# Substitutions in a minibinder against an Aspergillus AA1-like protein

The target is an AA1-like domain-containing protein from Aspergillus.

Target sequence: MKPTTIATLLATAATAAAAASPVVLPRASGPFQLSDISAQVSTTTNTGSMYLIVVDTNEHDIATGCNVTWTPTPGLTPGTVVPCDYAAYALSFPDGLYADIADIYLVIETTAENILSESANITLDAAASDSPWICGGVEEGVGETKCEYDGFVDVVVGSGV

Starting minibinder: NEESEKIRELYRETHRWLRKEGKTAEFFEFLEKLTPEEVEEIFQKYSNASFEEIFNKVKEKAQ

Here is the predicted structure of the unmutated complex.
């Protein structure tokens, strides 16, 4: 009586997520246009602030300012959502927001049901070659940093699909 | 397209003015009562008006 051993080889990771949702948004074809992007941090007073203007070219060019204030220590927790002046739009910082504002990963997205589902992101990296995110050239107080974006920038908008 | 860019710049300048004047919160209380289309119409019609006049038209339309 001899059992026969059969070696079975299987390797299949099939991930198929068929979106059956009718929410494929062909209208989100234009960018967000960001302007007036600035940030500053004082580690002496433990204060940070950031500002930008967002124009949604997919929603009749409606525009909003967005303000963020935070304490650099302990920082803004990753994934915290900060409403803009027009609360249908919000910012978030997937990597958090701390004292080092020379390198910021920022997400802008819609949060209201009566607005297109839109999401966009940008990295503000002062160390990149010819970066428009200009830090320094400001007054060098103890623990103060100021950054400004040179000009405006179009960021690609994705749908929530 | 050039006209769209002029209107976008008017939006940006209006928001700079709102921030400078401390009127941002009041403006968005009115603006949130309007559709994006109604807001666009105001900015197109009053594209050569002062920022204070644009503010007042948004306020008037929201009432």
């Amino acid at each position: 009586m001899k059992p026969t051993t059969i070696a079975t080889l299987l390797a299949t990771a099939a991930t198929a997520a068929a979106a059956a949702s009718p929410v494929v948004l062909p209208r989100a074809s234009g960018p967000f246009q960001l302007s007036d992007i600035s940030a500053q941090v004082s580690t002496t007073t433990n204060t940070g602030s950031m500002y930008l203007i967002v124009v949604d070219t997919n929603e009749h060019d409606i525009a909003t300012g967005c303000n963020v204030t935070w304490t650099p220590t302990p920082g803004l927790t990753p994934g915290t959502v900060v409403p803009c002046d027009y609360a249908a739009y919000a910012l978030s910082f997937p990597d958090g927001l701390y004292a080092d504002i020379a390198d910021i990963y920022l997400v802008i997205e819609t949060t209201a049901e009566n607005i297109l589902s839109e999401s966009a992101n940008i990295t503000l990296d002062a160390a990149a070659s010819d970066s428009p995110w200009i830090c320094g050239g400001v007054e060098e107080g103890v623990g103060e940093t100021k950054c400004e974006y040179d000009g405006f920038v179009d960021v690609v908008v994705g749908s929530g699909v | 397209n050039e006209e769209s860019e002029k209107i976008r710049e008017l939006y940006r300048e209006t928001h700079r003015w709102l921030r400078k004047e401390g009127k941002t919160a009041e403006f968005f209380e009115f603006l949130e009562k309007l559709t994006p289309e109604e807001v666009e119409e105001i900015f197109q019609k009053y594209s050569n008006a002062s920022f204070e006049e644009i503010f007042n038209k948004v306020k008037e339309k929201a009432q």

All structures and outcomes described here are computed predictions, and none has been measured in an experiment.

## S4R

With S4R in the binder's first helix, the variant ranks far higher than the starting design. Serine only grazes target D61, whereas the long, positively charged arginine forms a salt bridge with it. Elsewhere, binder R12 gains contact with target F152, while contacts with target A63 and Y86 thin out. Either reach or charge could account for the gain. This variant becomes the incumbent, the design on which further substitutions are made.

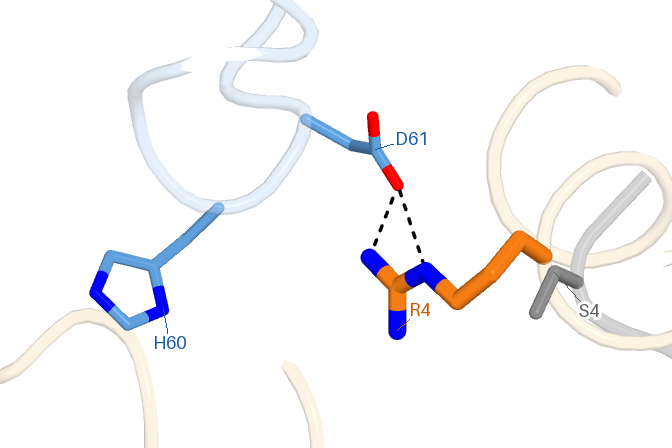
S4R near target H60 and D61, with the old binder laid onto the new pose, the old side chain gray, the new one orange and target residues blue. Only one of the repeated predictions is pictured each time, with dashes for its possible hydrogen bonds; a bond that most other predictions lack is treated as absent in the text.

## Y11K, L31I and E40D

Combining Y11K, L31I and E40D, one in each helix, makes the modelled interaction much stronger. Tyrosine merely rests against target D61, but K11 also meets A63 and hydrogen-bonds to the target backbone at H60 and D61, a natural role for its amino group. Binder I31 and D40 touch target Y86 and H60 respectively, where their predecessors have no lasting contact. The credit cannot be divided, and all three substitutions carry forward.

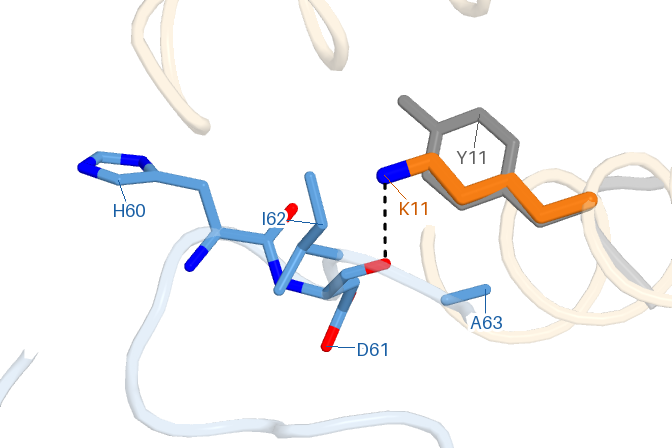
Y11K beside target H60, D61, I62 and A63.

## R4K, F28L and E37D

The variant carrying R4K, F28L and E37D is a far poorer predicted binder. K4 loses the salt bridge to target D61. In the second helix, the smaller L28 keeps target D85 and Y86 but no longer reaches T64, and binder I31 leaves Y86. These losses plausibly outweigh the new hydrogen bond from binder D37 to target H60. The incumbent stays.

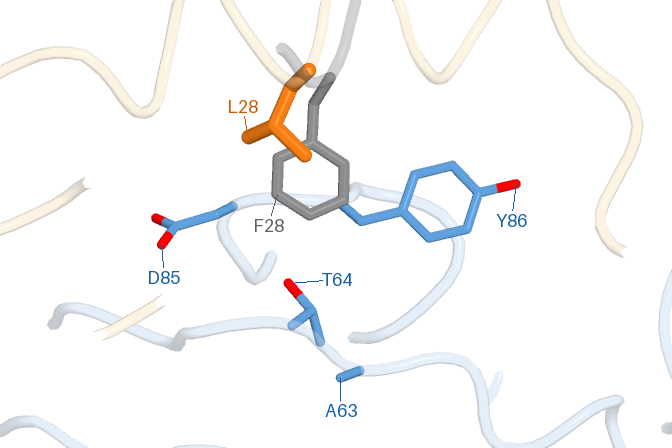
F28L with target A63, T64, D85 and Y86.

## K11Q

K11Q leaves predicted affinity about the same and is not kept. Glutamine gives up lysine's hydrogen bond to the backbone of target H60, but still bonds to the D61 backbone and touches A63. This suggests that a long, neutral hydrogen-bond donor can do the job without a positive charge.

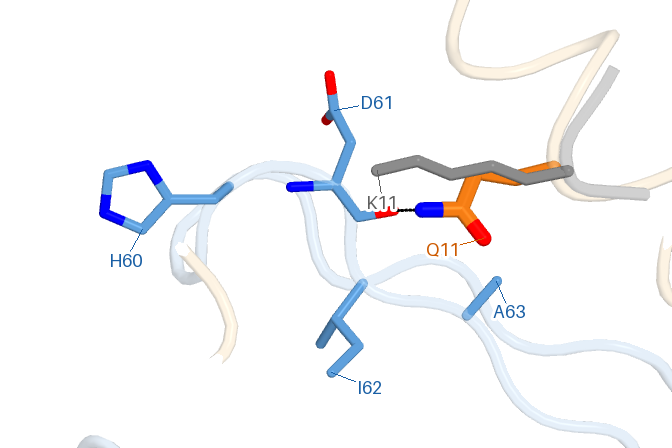
K11Q alongside target H60, D61, I62 and A63.

## R19F

R19F, in the first helix, ranks about level with the incumbent. Phenylalanine lies against target Y51, as arginine does, and also reaches N67. Both side chains offer a flat surface to a tyrosine ring, which may be why they are interchangeable here. The binder keeps R19.

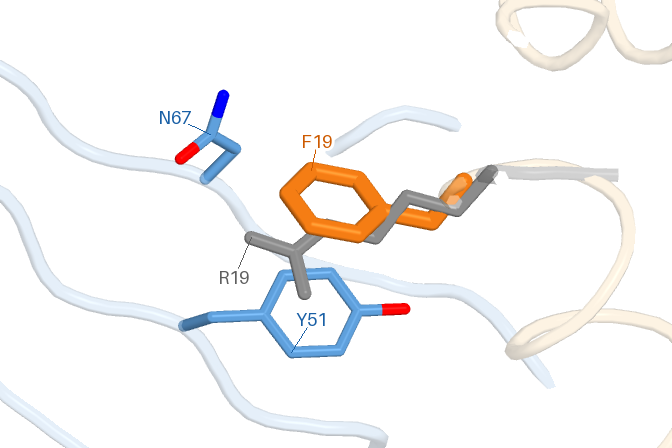
R19F near target Y51 and N67.

## R8Q, E9I and D40E

With R8Q, E9I and D40E, predicted affinity is much lower. Binder Q8 trades a salt bridge with target D61 for a hydrogen bond and loses contact with V55. I9 drops a faint contact with target F152, while E40 hydrogen-bonds to target H60 where aspartate leans against it. Position 8 is a reasonable suspect, but its effect is not isolated. None of the three is kept.

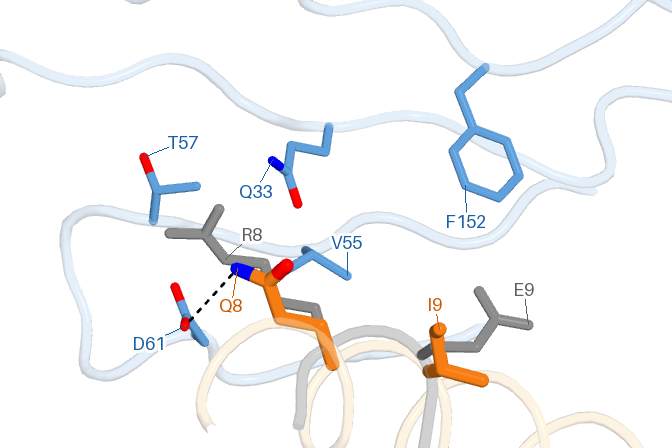
R8Q and E9I with target Q33, V55, T57, D61 and F152.

## K11Y, R16Y and V39F

Together, K11Y, R16Y and V39F rank far lower than the incumbent, which stays in place. Y11 loses the hydrogen bonds to the target backbone at H60 and D61, and Y16 replaces a salt bridge to target D36 with a hydrogen bond. Binder H15 also loses its bond to the backbone of target A63. The new rings find hydrophobic partners in target I53 and I62, but apparently these do not make up for the lost polar interactions.

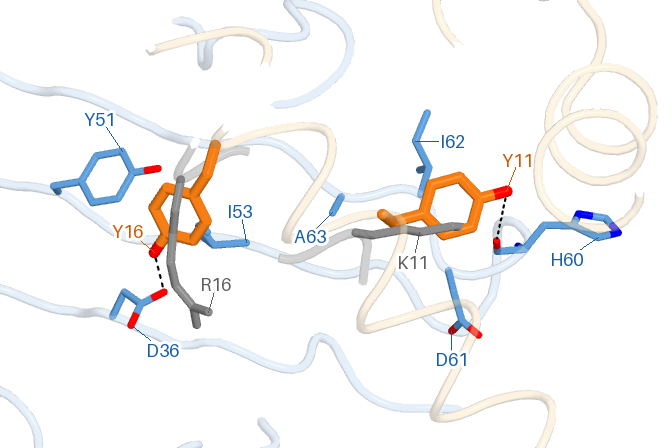
K11Y and R16Y among target D36, Y51, I53 and H60 through A63.

## E32L

E32L, in the second helix, leaves the modelled interaction essentially unchanged. Leucine sits against target Y86 just as glutamate does, so this contact probably depends little on charge. E32 remains in the incumbent.

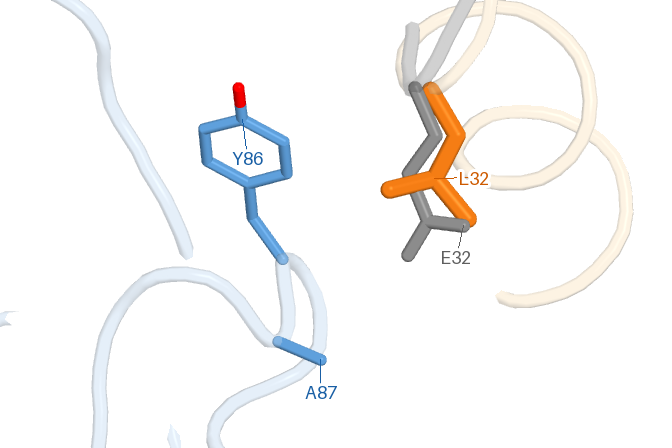
E32L next to target Y86 and A87.

## E37R

Reversing a charge in the third helix with E37R gives a comparable predicted binder. Either side chain touches H60 in a target loop, and an added contact between binder H15 and target T64 brings no evident benefit. The sign of the charge seems unimportant here, and the substitution is not kept.

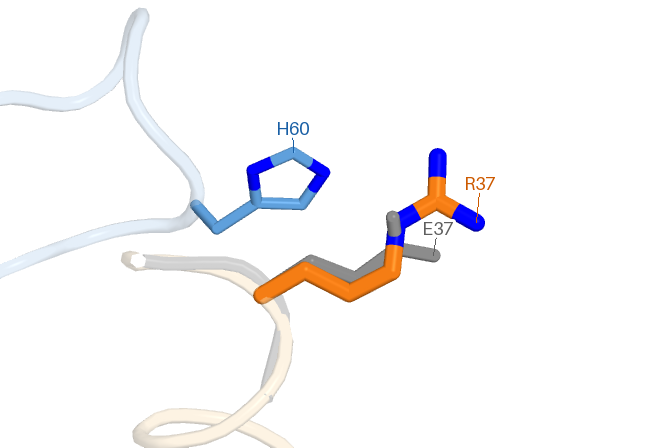
E37R beside target H60.

## E37N

E37N also ranks about the same as the incumbent. Asparagine preserves the contact with target H60 and adds a hydrogen bond to it. A new hydrogen bond often just replaces one with water, which could explain the lack of gain. The binder retains E37.

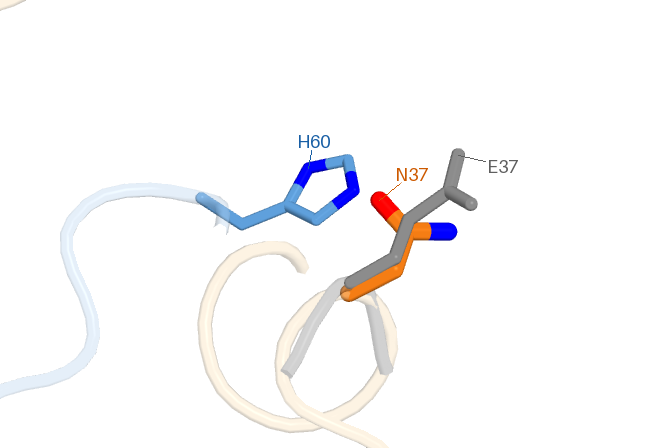
E37N with target H60.

## E5R, K11S and R12T

With E5R, K11S and R12T, all in the first helix, the modelled interaction gets much weaker. R5 loses glutamate's faint contact with target Q33. The short S11 hydrogen-bonds to the target backbone at D61 and A63, but gives up the H60 bond and lysine's close fit against D61 and A63. T12 keeps target I53 and loses F152, and binder H15 trades its bond to the A63 backbone for one to target Y51. Shortening two neighbouring interface side chains is a likely cause, though the effects cannot be separated. All three substitutions are dropped.

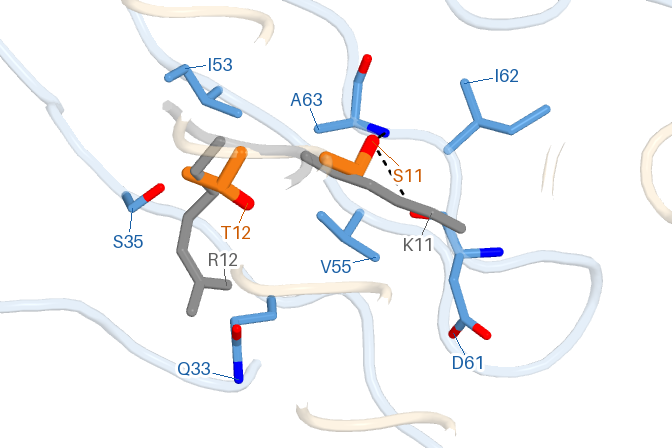
K11S and R12T with target Q33, S35, I53, V55 and D61 through A63.

## E37A

Trimming the side chain with E37A has no clear effect on predicted affinity. Even alanine's methyl group touches target H60, suggesting that the rest of the glutamate contributes little. The incumbent is unchanged.

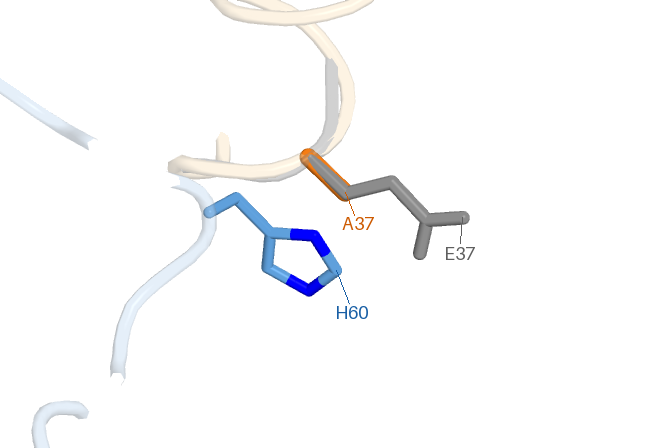
E37A near target H60.

## H15I

H15I, in the first helix, yields a better predicted binder. Histidine touches target A63 and hydrogen-bonds to its backbone. Isoleucine cannot make that bond, but it nestles against I53, A63 and T64 on the target's strands. A branched hydrocarbon probably suits this largely nonpolar patch better than a polar ring does. Binder R12 also gains contact with target V55, and binder E32 bonds to the backbone of target A87. This variant becomes the incumbent.

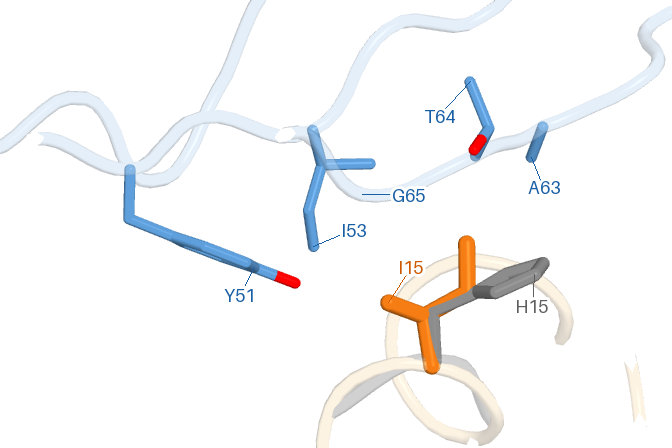
H15I among target Y51, I53, A63, T64 and G65.

## K11R, T14F and S47R

Adding K11R, T14F and S47R leaves the ranking about where it is. R11 keeps the hydrogen bond to the backbone of target D61, though it loses the H60 bond and the A63 contact. Binder positions 14, in the first helix, and 47, in a loop, make no persistent contact before or after. Arginine appears to be another acceptable long donor at position 11, but none of these substitutions carries forward.

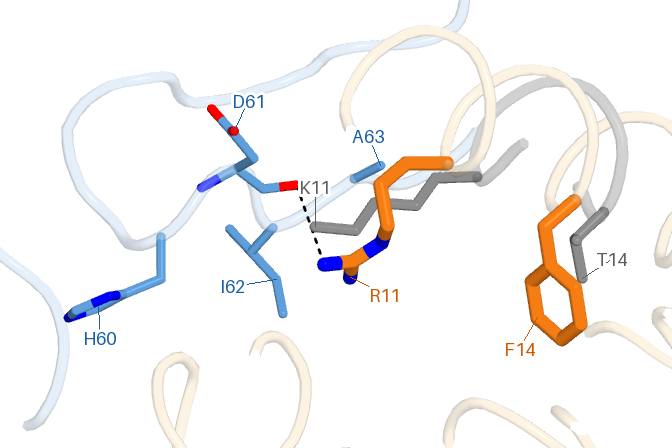
K11R and T14F with target H60, D61, I62 and A63.

## R4Y

With R4Y, predicted affinity holds roughly steady. Tyrosine only brushes target D61, giving up both the salt bridge and a hydrogen bond to the backbone of target T57. The contacts do not explain this tolerance. It does caution against attributing the large S4R gain to charge alone, since side-chain size may matter too. R4 stays.

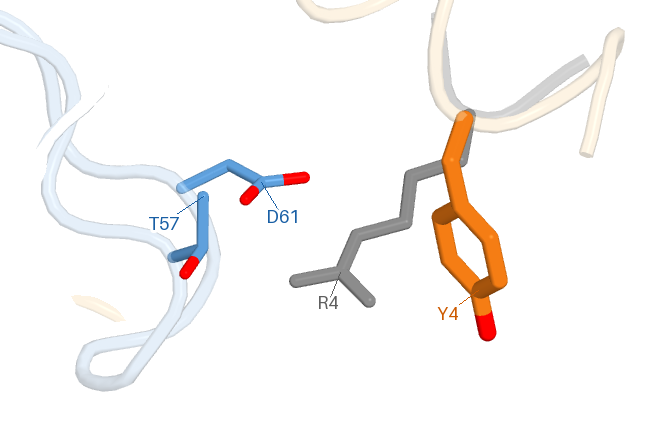
R4Y near target T57 and D61.

## R8M, R19Y and E37Y

The variant with R8M, R19Y and E37Y ranks on a par with the incumbent and is not adopted. M8 loses the salt bridge to target D61 but, unlike the earlier glutamine, stays against V55. Y19 keeps target Y51 and adds a hydrogen bond to D85, while Y37 still touches target H60. Covering V55 may matter more than charge at binder position 8, although the other substitutions could be masking a loss.

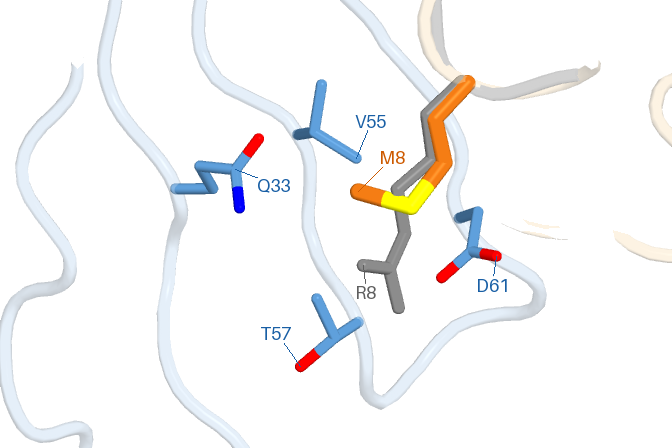
R8M with target Q33, V55, T57 and D61.

## R12I

With R12I in the first helix, the modelled interaction is about as strong as before. Isoleucine loses arginine's hydrogen bond to target Q33 and its contact with F152, but retains I53 and V55. Covering that hydrophobic pair seems to be sufficient here. The incumbent keeps R12.

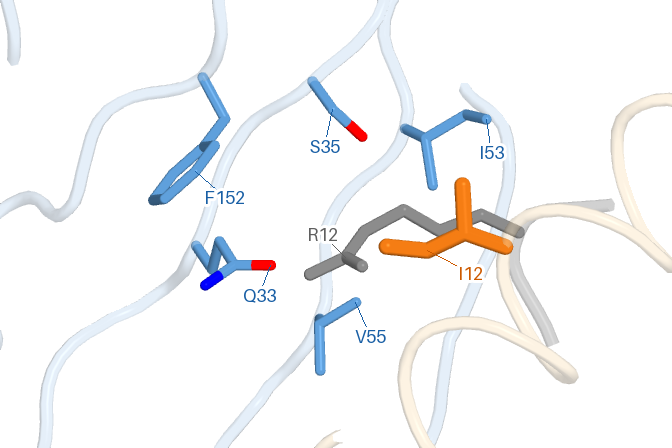
R12I among target Q33, S35, I53, V55 and F152.

## The design with S4R, Y11K, H15I, L31I and E40D

The best design overall is the incumbent established by H15I, which also carries S4R, Y11K, L31I and E40D. It ranks far higher than the start, and its interface is predicted with confidence.

Final minibinder: NEEREKIRELKRETIRWLRKEGKTAEFFEFIEKLTPEEVDEIFQKYSNASFEEIFNKVKEKAQ

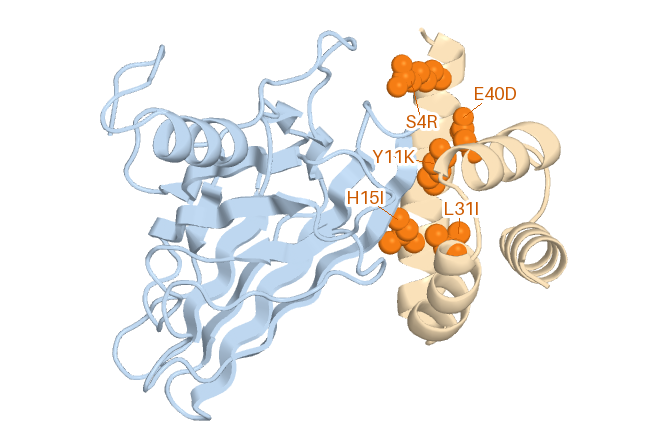
The whole final complex, with the target pale blue, the binder pale orange and the side chains that differ from the start as orange spheres.

## What this target wants from a binder

The predictions favor a first helix that covers target I53, V55 and A63 while offering long polar side chains to D61 and the nearby backbone. The clearest evidence is at binder positions 4 and 15, where single substitutions raise the ranking. Position 4 does well with a large residue, arginine or tyrosine, and position 15 prefers hydrophobic isoleucine to histidine.

Along the same helix, position 11 suits a long, flexible hydrogen-bond donor such as lysine, glutamine or arginine. Positions 8 and 12 appear to need enough hydrocarbon to cover the nonpolar patch, supplied by arginine or by methionine and isoleucine respectively. Binder R16 pairs with target D36, and position 19 accepts arginine or an aromatic ring against target Y51.

In the second helix, binder F28 spans target T64, D85 and Y86, with binder I31 also against Y86. The third helix meets target H60 and I62, and its position 37 tolerates side chains of very different size and charge.

The models argue against serine at binder position 4. More tentatively, because these changes come in groups, they disfavor lysine at 4, glutamine at 8, serine or tyrosine at 11, threonine at 12, tyrosine at 16 and leucine at 28. Extra hydrogen bonds to target H60 from position 37 bring no evident predicted gain, so preserving the close fit of the first helix looks like the better priority.